The target was a peptidase inhibitor family I36 protein from Varibaculum: MSTFKRLSGALAATAMLISGIVCAPAAQAAPSCSSGYVCMWNGINGTGTKFKYSSSANHTHQIHSVYFNYRKMGTKFTTERNGRGHRITSYTPSQRGFRNWDRINWKACRSHQDFKI

The starting binder was a nanobody, numbered sequentially along its chain: QVQLVESGGGLVQAGGSLRLSCGASGTTSSIDLTGWYRQASGKQRELVASIWSDGGTNYADSVKGRFTISRDNAKNTVYLQMNSLKPEDTAVYYCKAFVNGRTILEGYWGQGTQVTVSS

Structure prediction before any mutation:
């Protein structure tokens, strides 16, 4: 043996138990956003407070990450209310999904304005 | 109100080029985004390319590297330069202008121009 390997299966078992009990990772839920919505968070990676929209709106919150999930509309994000000011970024349905925003833009957005594709 | 007129369509051999023009009139200073769309017979209309008033552009994957959208503000005209044309680019091409509204951008369509690419 090889058989001695039995070695110590005890050691392995102990390590597994400690690892499984103490270090078992909690699965981090992926950021989600319902179909027909755009979702925004004031933290990166979908952390912090979630804000969910199905239409154009003005914002007072920061945006650190976005899940764009509109199916029939695009949107633009702007530095002033009501779609005014500079365009920060925009998405169309071919660009659905999650992304973080660059830190330079985290405090910049004051509105998003939708458009039908 | 905004009115759009497309021009520059026609028949061209595969590998050739065409330049489409979308001339705008009316309250053109309010246009924030202009897009070129195409609709092949029996197919859904698809966005081909778009250009924002700040110059930002987007392209469909099927046309990247072959088509270029550009804008001449003095003429209120948006162009689609189409190079290396393929038979599958055959379609009616439409332009659409988006103007800022109160809560959404409002879209206005042109009448379309036919592009036919022969092999």

All structures and binding changes here were computed, not measured.

Round one changed the binder's D to E at position 54, in CDR2, and I to W at position 104, in CDR3. The predicted effect on binding was strongly negative. D54 had formed a salt bridge with target R87, and I104 had rested against target D114, but the variant could not be placed reliably. Either larger side chain might have been responsible, and the starting design remained the current lead.

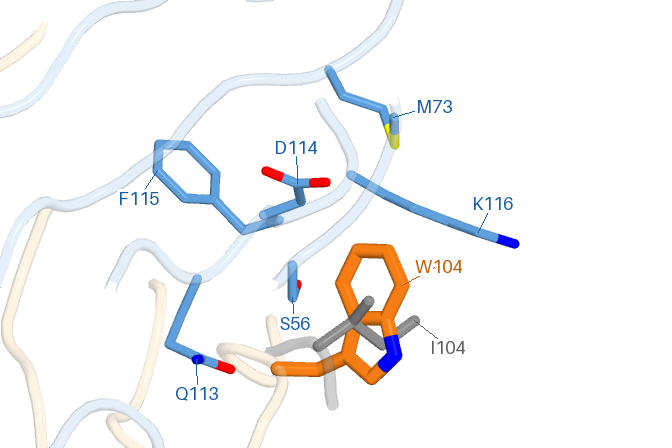
I to W at position 104, with the old side chain gray, the new one orange, and target S56, M73 and Q113 through K116 blue. Dashes in these pictures mark polar contacts in a single prediction; the text counts only contacts that most of the models share.

Round two tried G to Q at position 56, in CDR2. Against the current lead, this variant was predicted to bind more weakly. Glycine had only grazed target R87, whereas glutamine lay against it and made a hydrogen bond. The added contacts did not explain the loss, though the loop may have needed glycine's backbone freedom.

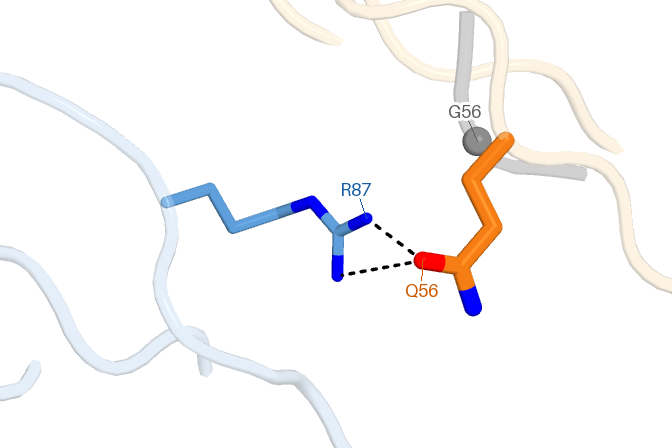
G to Q at position 56, with target R87.

Round three introduced N to R at position 100, in CDR3, which stabilized the modelled complex. Asparagine had hydrogen-bonded to target K76, while arginine merely brushed target K76, G83 and Q113. These contacts offered no clear reason for the gain, but R100 was carried forward.

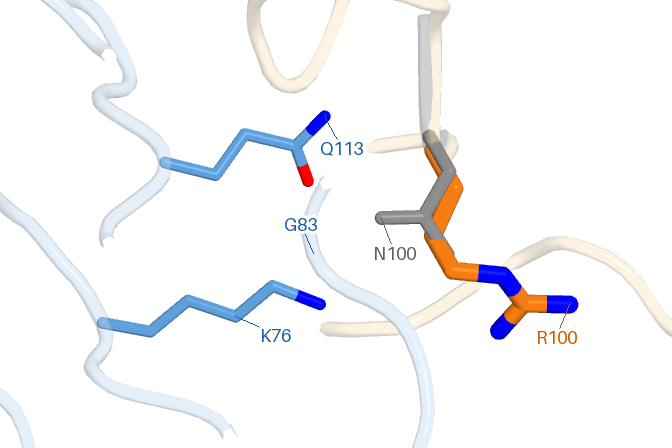
N to R at position 100, with target K76, G83 and Q113.

Round four changed L to M at position 105, also in CDR3. According to the prediction, this made the binder better at holding the target. Both residues packed against target K76, Q113 and F115 and made a main-chain hydrogen bond with target D114. Flexible, unbranched methionine perhaps fitted this strand surface more comfortably, and it joined the current lead.

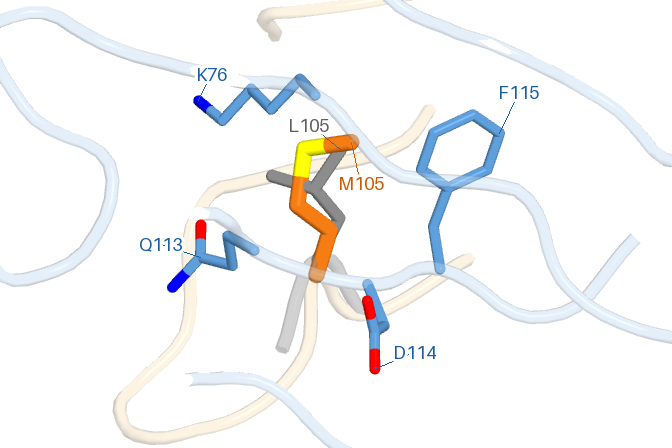
L to M at position 105, with target K76, Q113, D114 and F115.

Round five combined N to F at position 58, in CDR2, with K to R at position 96, at the base of CDR3. With both built in, the binder was a looser predicted partner. F58 turned a glancing contact with target Q95 into packing, R96 kept lysine's hydrogen bond to the target K116 backbone, and binder F98 gained contact with K116. Nothing there accounted for the decline, and neither substitution was kept.

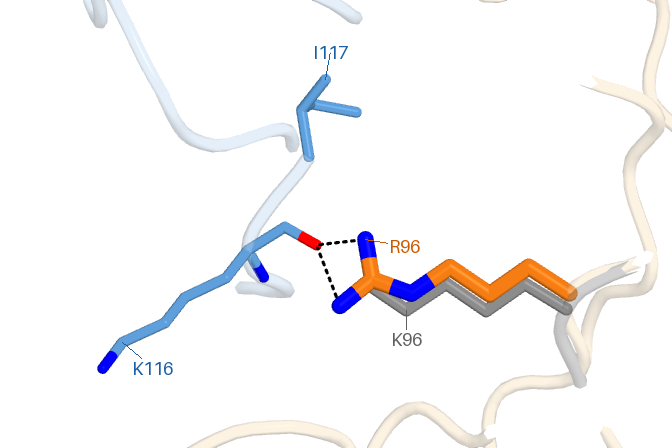
K to R at position 96, with target K116 and I117.

For round six, T to D at position 103 in CDR3, the predicted outcome was essentially no change in affinity. Both residues hydrogen-bonded to target S56 through their own backbone, which probably made the side chain less important. The current lead retained threonine.

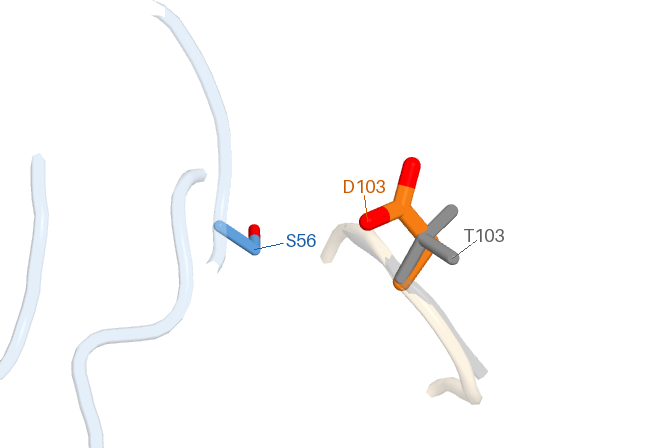
T to D at position 103, with target S56.

Round seven tested K to R at position 96 alone, and the computed effect on binding was negative. The bond to the target K116 backbone survived and binder F98 again reached K116, but the binder's framework residue Y37 lost its packing against target I117. The bulkier guanidinium group may have disturbed the fit around the target's C-terminus, and lysine stayed.

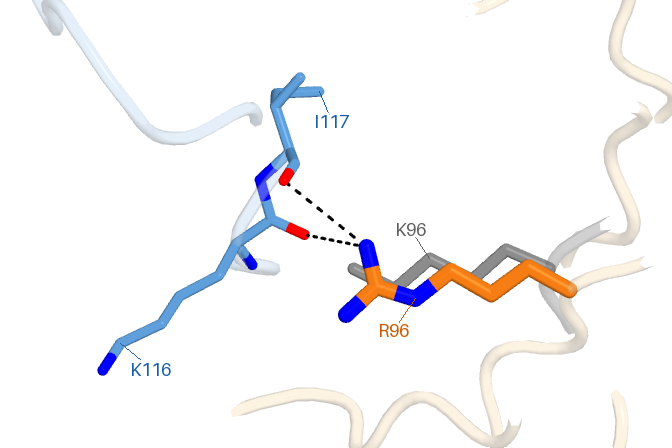
K to R at position 96, shown with target K116 and I117.

Round eight paired D to G at position 32, in CDR1, with G to S at position 101, in CDR3. Compared with the current lead, the variant was expected to bind far more weakly. D32 had made a salt bridge with target K76, and the G101 backbone had hydrogen-bonded to target Q113. No dependable binding mode emerged afterwards. Losing the charge pair was a plausible cause, but so was restricting the glycine backbone, and both substitutions were dropped.

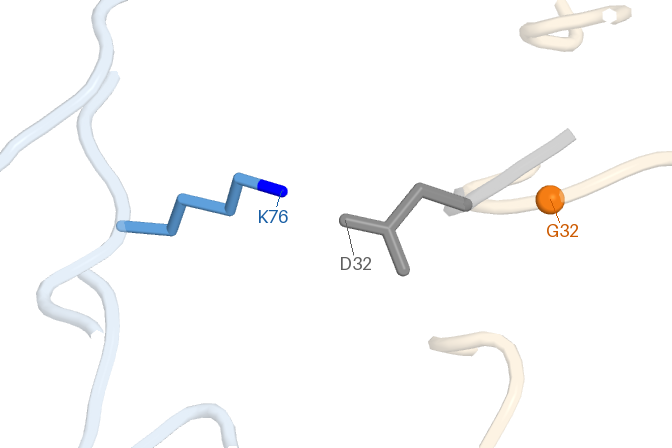
D to G at position 32, with target K76 and the variant laid onto the earlier design's pose.

Round nine made D to R at position 54 and G to R at position 101, which together greatly destabilized the predicted complex. The binder sat differently: R54 lay against target H86, the salt bridge to target R87 was gone, and R101 had no consistent contact in place of the bond to target Q113. Repulsion from R87 could have contributed, although the two substitutions were not separated. The current lead stood.

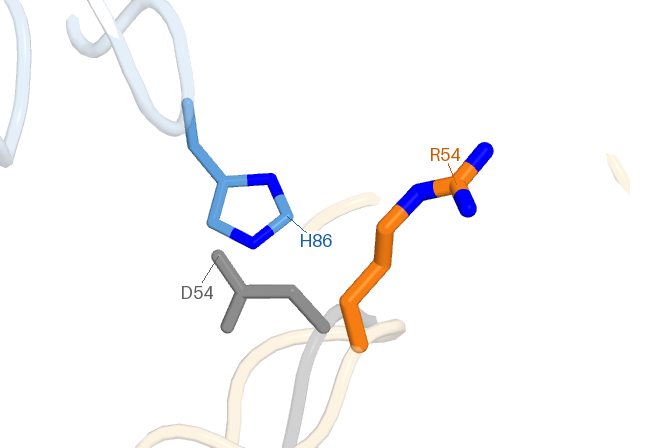
D to R at position 54, with target H86 and the old binder laid onto the new pose.

Round ten changed F to W at position 98 and I to P at position 104, both in CDR3. In the prediction, the binder now held the target better. W98 preserved the packing against target F115 and added a hydrogen bond to the target K116 backbone, something phenylalanine's ring cannot donate. P104 kept isoleucine's contacts with target D114 and F115 and extended them to M73 and K116, perhaps also stiffening the loop.

Neighbouring binder residues adjusted. M105 gained a main-chain hydrogen bond with target K116 but left K76, T103 reached target S56 with its side chain instead of its backbone, and G101 lost its bond to target Q113. Both substitutions entered the current lead, and the credit belonged to the pair.

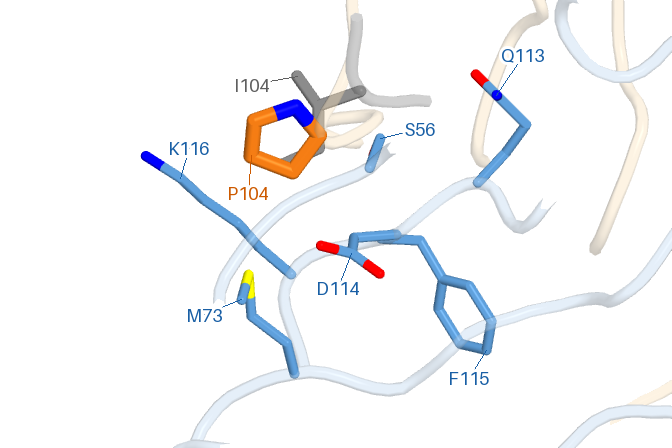
I to P at position 104, with target S56, M73 and Q113 through K116.

Round eleven put in L to I at position 33, in CDR1, giving the target a much looser predicted partner. Both isomers touched target F115, so the contacts left the size of the loss unexplained. Branching closer to the backbone may have spoiled a close fit against the ring. Leucine was retained.

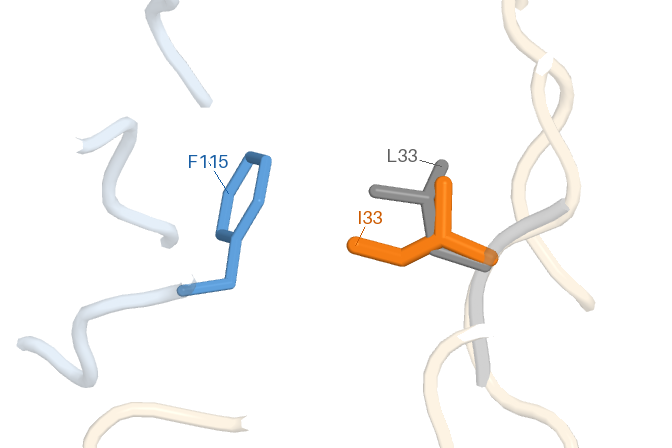
L to I at position 33, with target F115.

For round twelve, D to W at position 54, the prediction was a large loss of affinity. The salt bridge to target R87 was no longer possible, and the binder found no convincing placement. Lost charge, added bulk or both could have been responsible, and aspartate stayed.

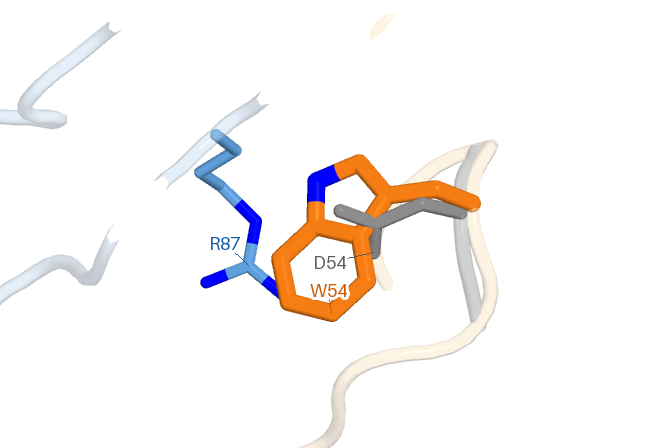
D to W at position 54, with target R87 and the variant laid onto the earlier design's pose.

Round thirteen tried W to F at position 52, in CDR2, with a negative effect on modelled binding. Phenylalanine still contacted target K76, R87, S90 and F115 but lacked tryptophan's hydrogen bond to S90. The indole NH, and possibly the larger ring, seemed to matter, and W52 remained.

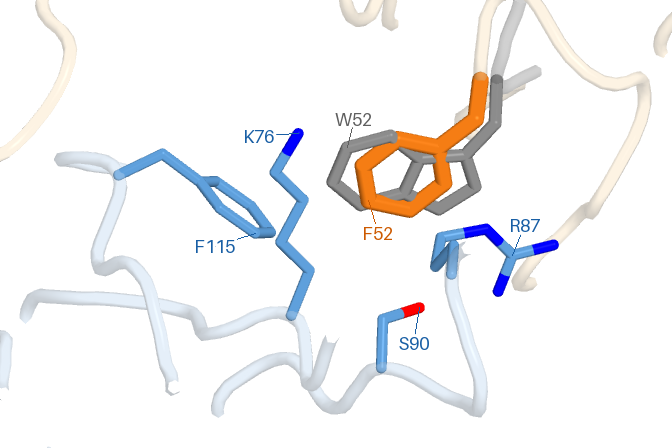
W to F at position 52, with target K76, R87, S90 and F115.

Round fourteen changed W to D at position 98. This variant was computed to bind far more weakly than the current lead and was discarded. Tryptophan had covered target F115 and bonded to the target K116 backbone, whereas aspartate gave no trustworthy complex. A small, charged side chain was presumably a poor match for that aromatic surface.

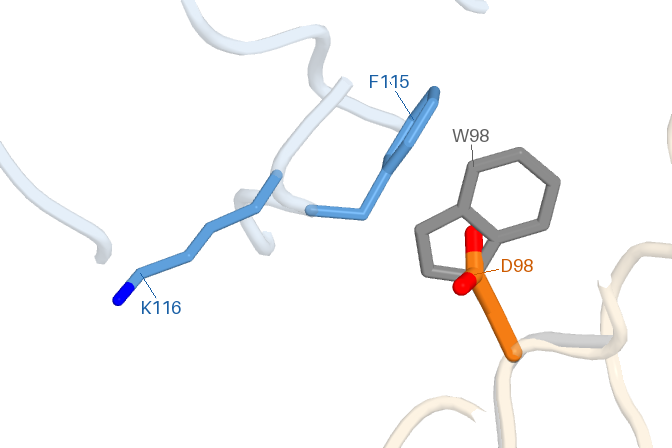
W to D at position 98, with target F115 and K116 and the variant laid onto the earlier design's pose.

Round fifteen, T to S at position 103, left the predicted stability of the complex about the same. Serine kept the hydrogen bond to target S56, gave up the packing there and added a bond to target Q113. The binder's R102 backbone also bonded to Q113, while its R100 approached the similarly charged target K76. These shifts may have cancelled out, and threonine was kept.

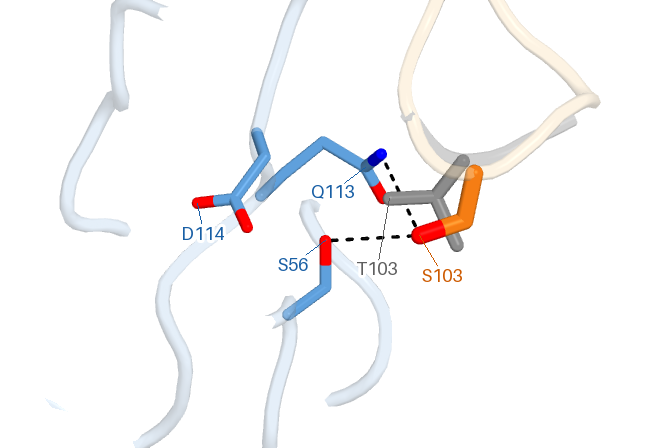
T to S at position 103, with target S56, Q113 and D114.

Round sixteen combined D to V at position 32 with W to F at position 52. Carrying both, the binder was expected to be a far looser partner. V32 touched target K76 without the salt bridge, F52 again kept its packing but lost the bond to target S90, and binder R100 came near another positive charge, target R84. Since F52 alone had cost less, the substitution at position 32 probably deepened the loss. Neither was adopted.

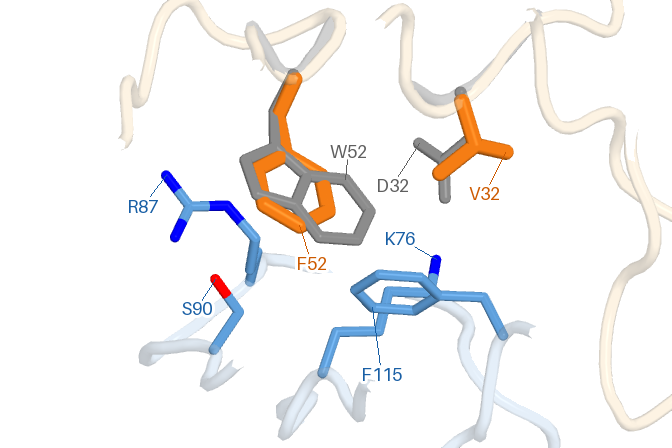
W to F at position 52 and D to V at position 32, with target K76, R87, S90 and F115.

The best design came from round ten, carried W98, R100, P104 and M105, and was predicted to bind far better than the starting nanobody: QVQLVESGGGLVQAGGSLRLSCGASGTTSSIDLTGWYRQASGKQRELVASIWSDGGTNYADSVKGRFTISRDNAKNTVYLQMNSLKPEDTAVYYCKAWVRGRTPMEGYWGQGTQVTVSS

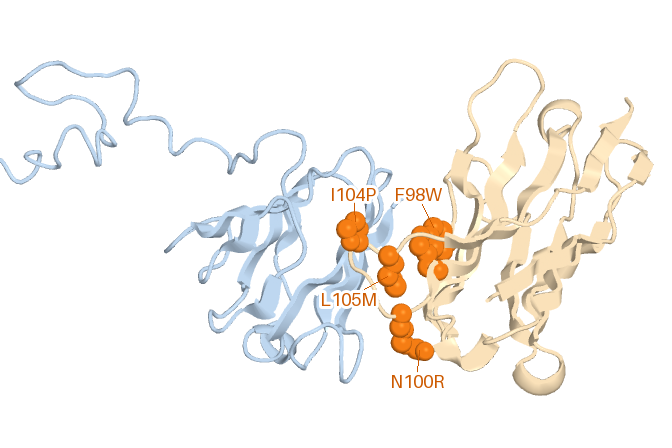
The whole final complex, with the target pale blue, the binder pale orange and side chains that differ from the start as orange spheres.

Overall, the predictions favored a binder that surrounded target F115 with well-fitted nonpolar side chains: leucine at 33, methionine at 105, and tryptophans at 52 and 98, which also hydrogen-bonded to target S90 and the K116 backbone, respectively. Proline at 104, tested only alongside W98, packed along the target's last strand. Binder K96, E106 and Y37 held the target's end through a hydrogen bond to the K116 backbone, a salt bridge with K116 and packing on I117.

Around this core, the models preferred aspartates at binder positions 32 and 54, opposite target K76 and R87. Arginine was favored over asparagine at 100 without an evident contact to explain it, and position 103 tolerated threonine, serine or aspartate. The predictions argued against removing either salt bridge, shrinking either tryptophan, or using isoleucine at 33, glutamine at 56 or arginine at 96. Replacing binder G101 also looked risky, although it was never tested alone.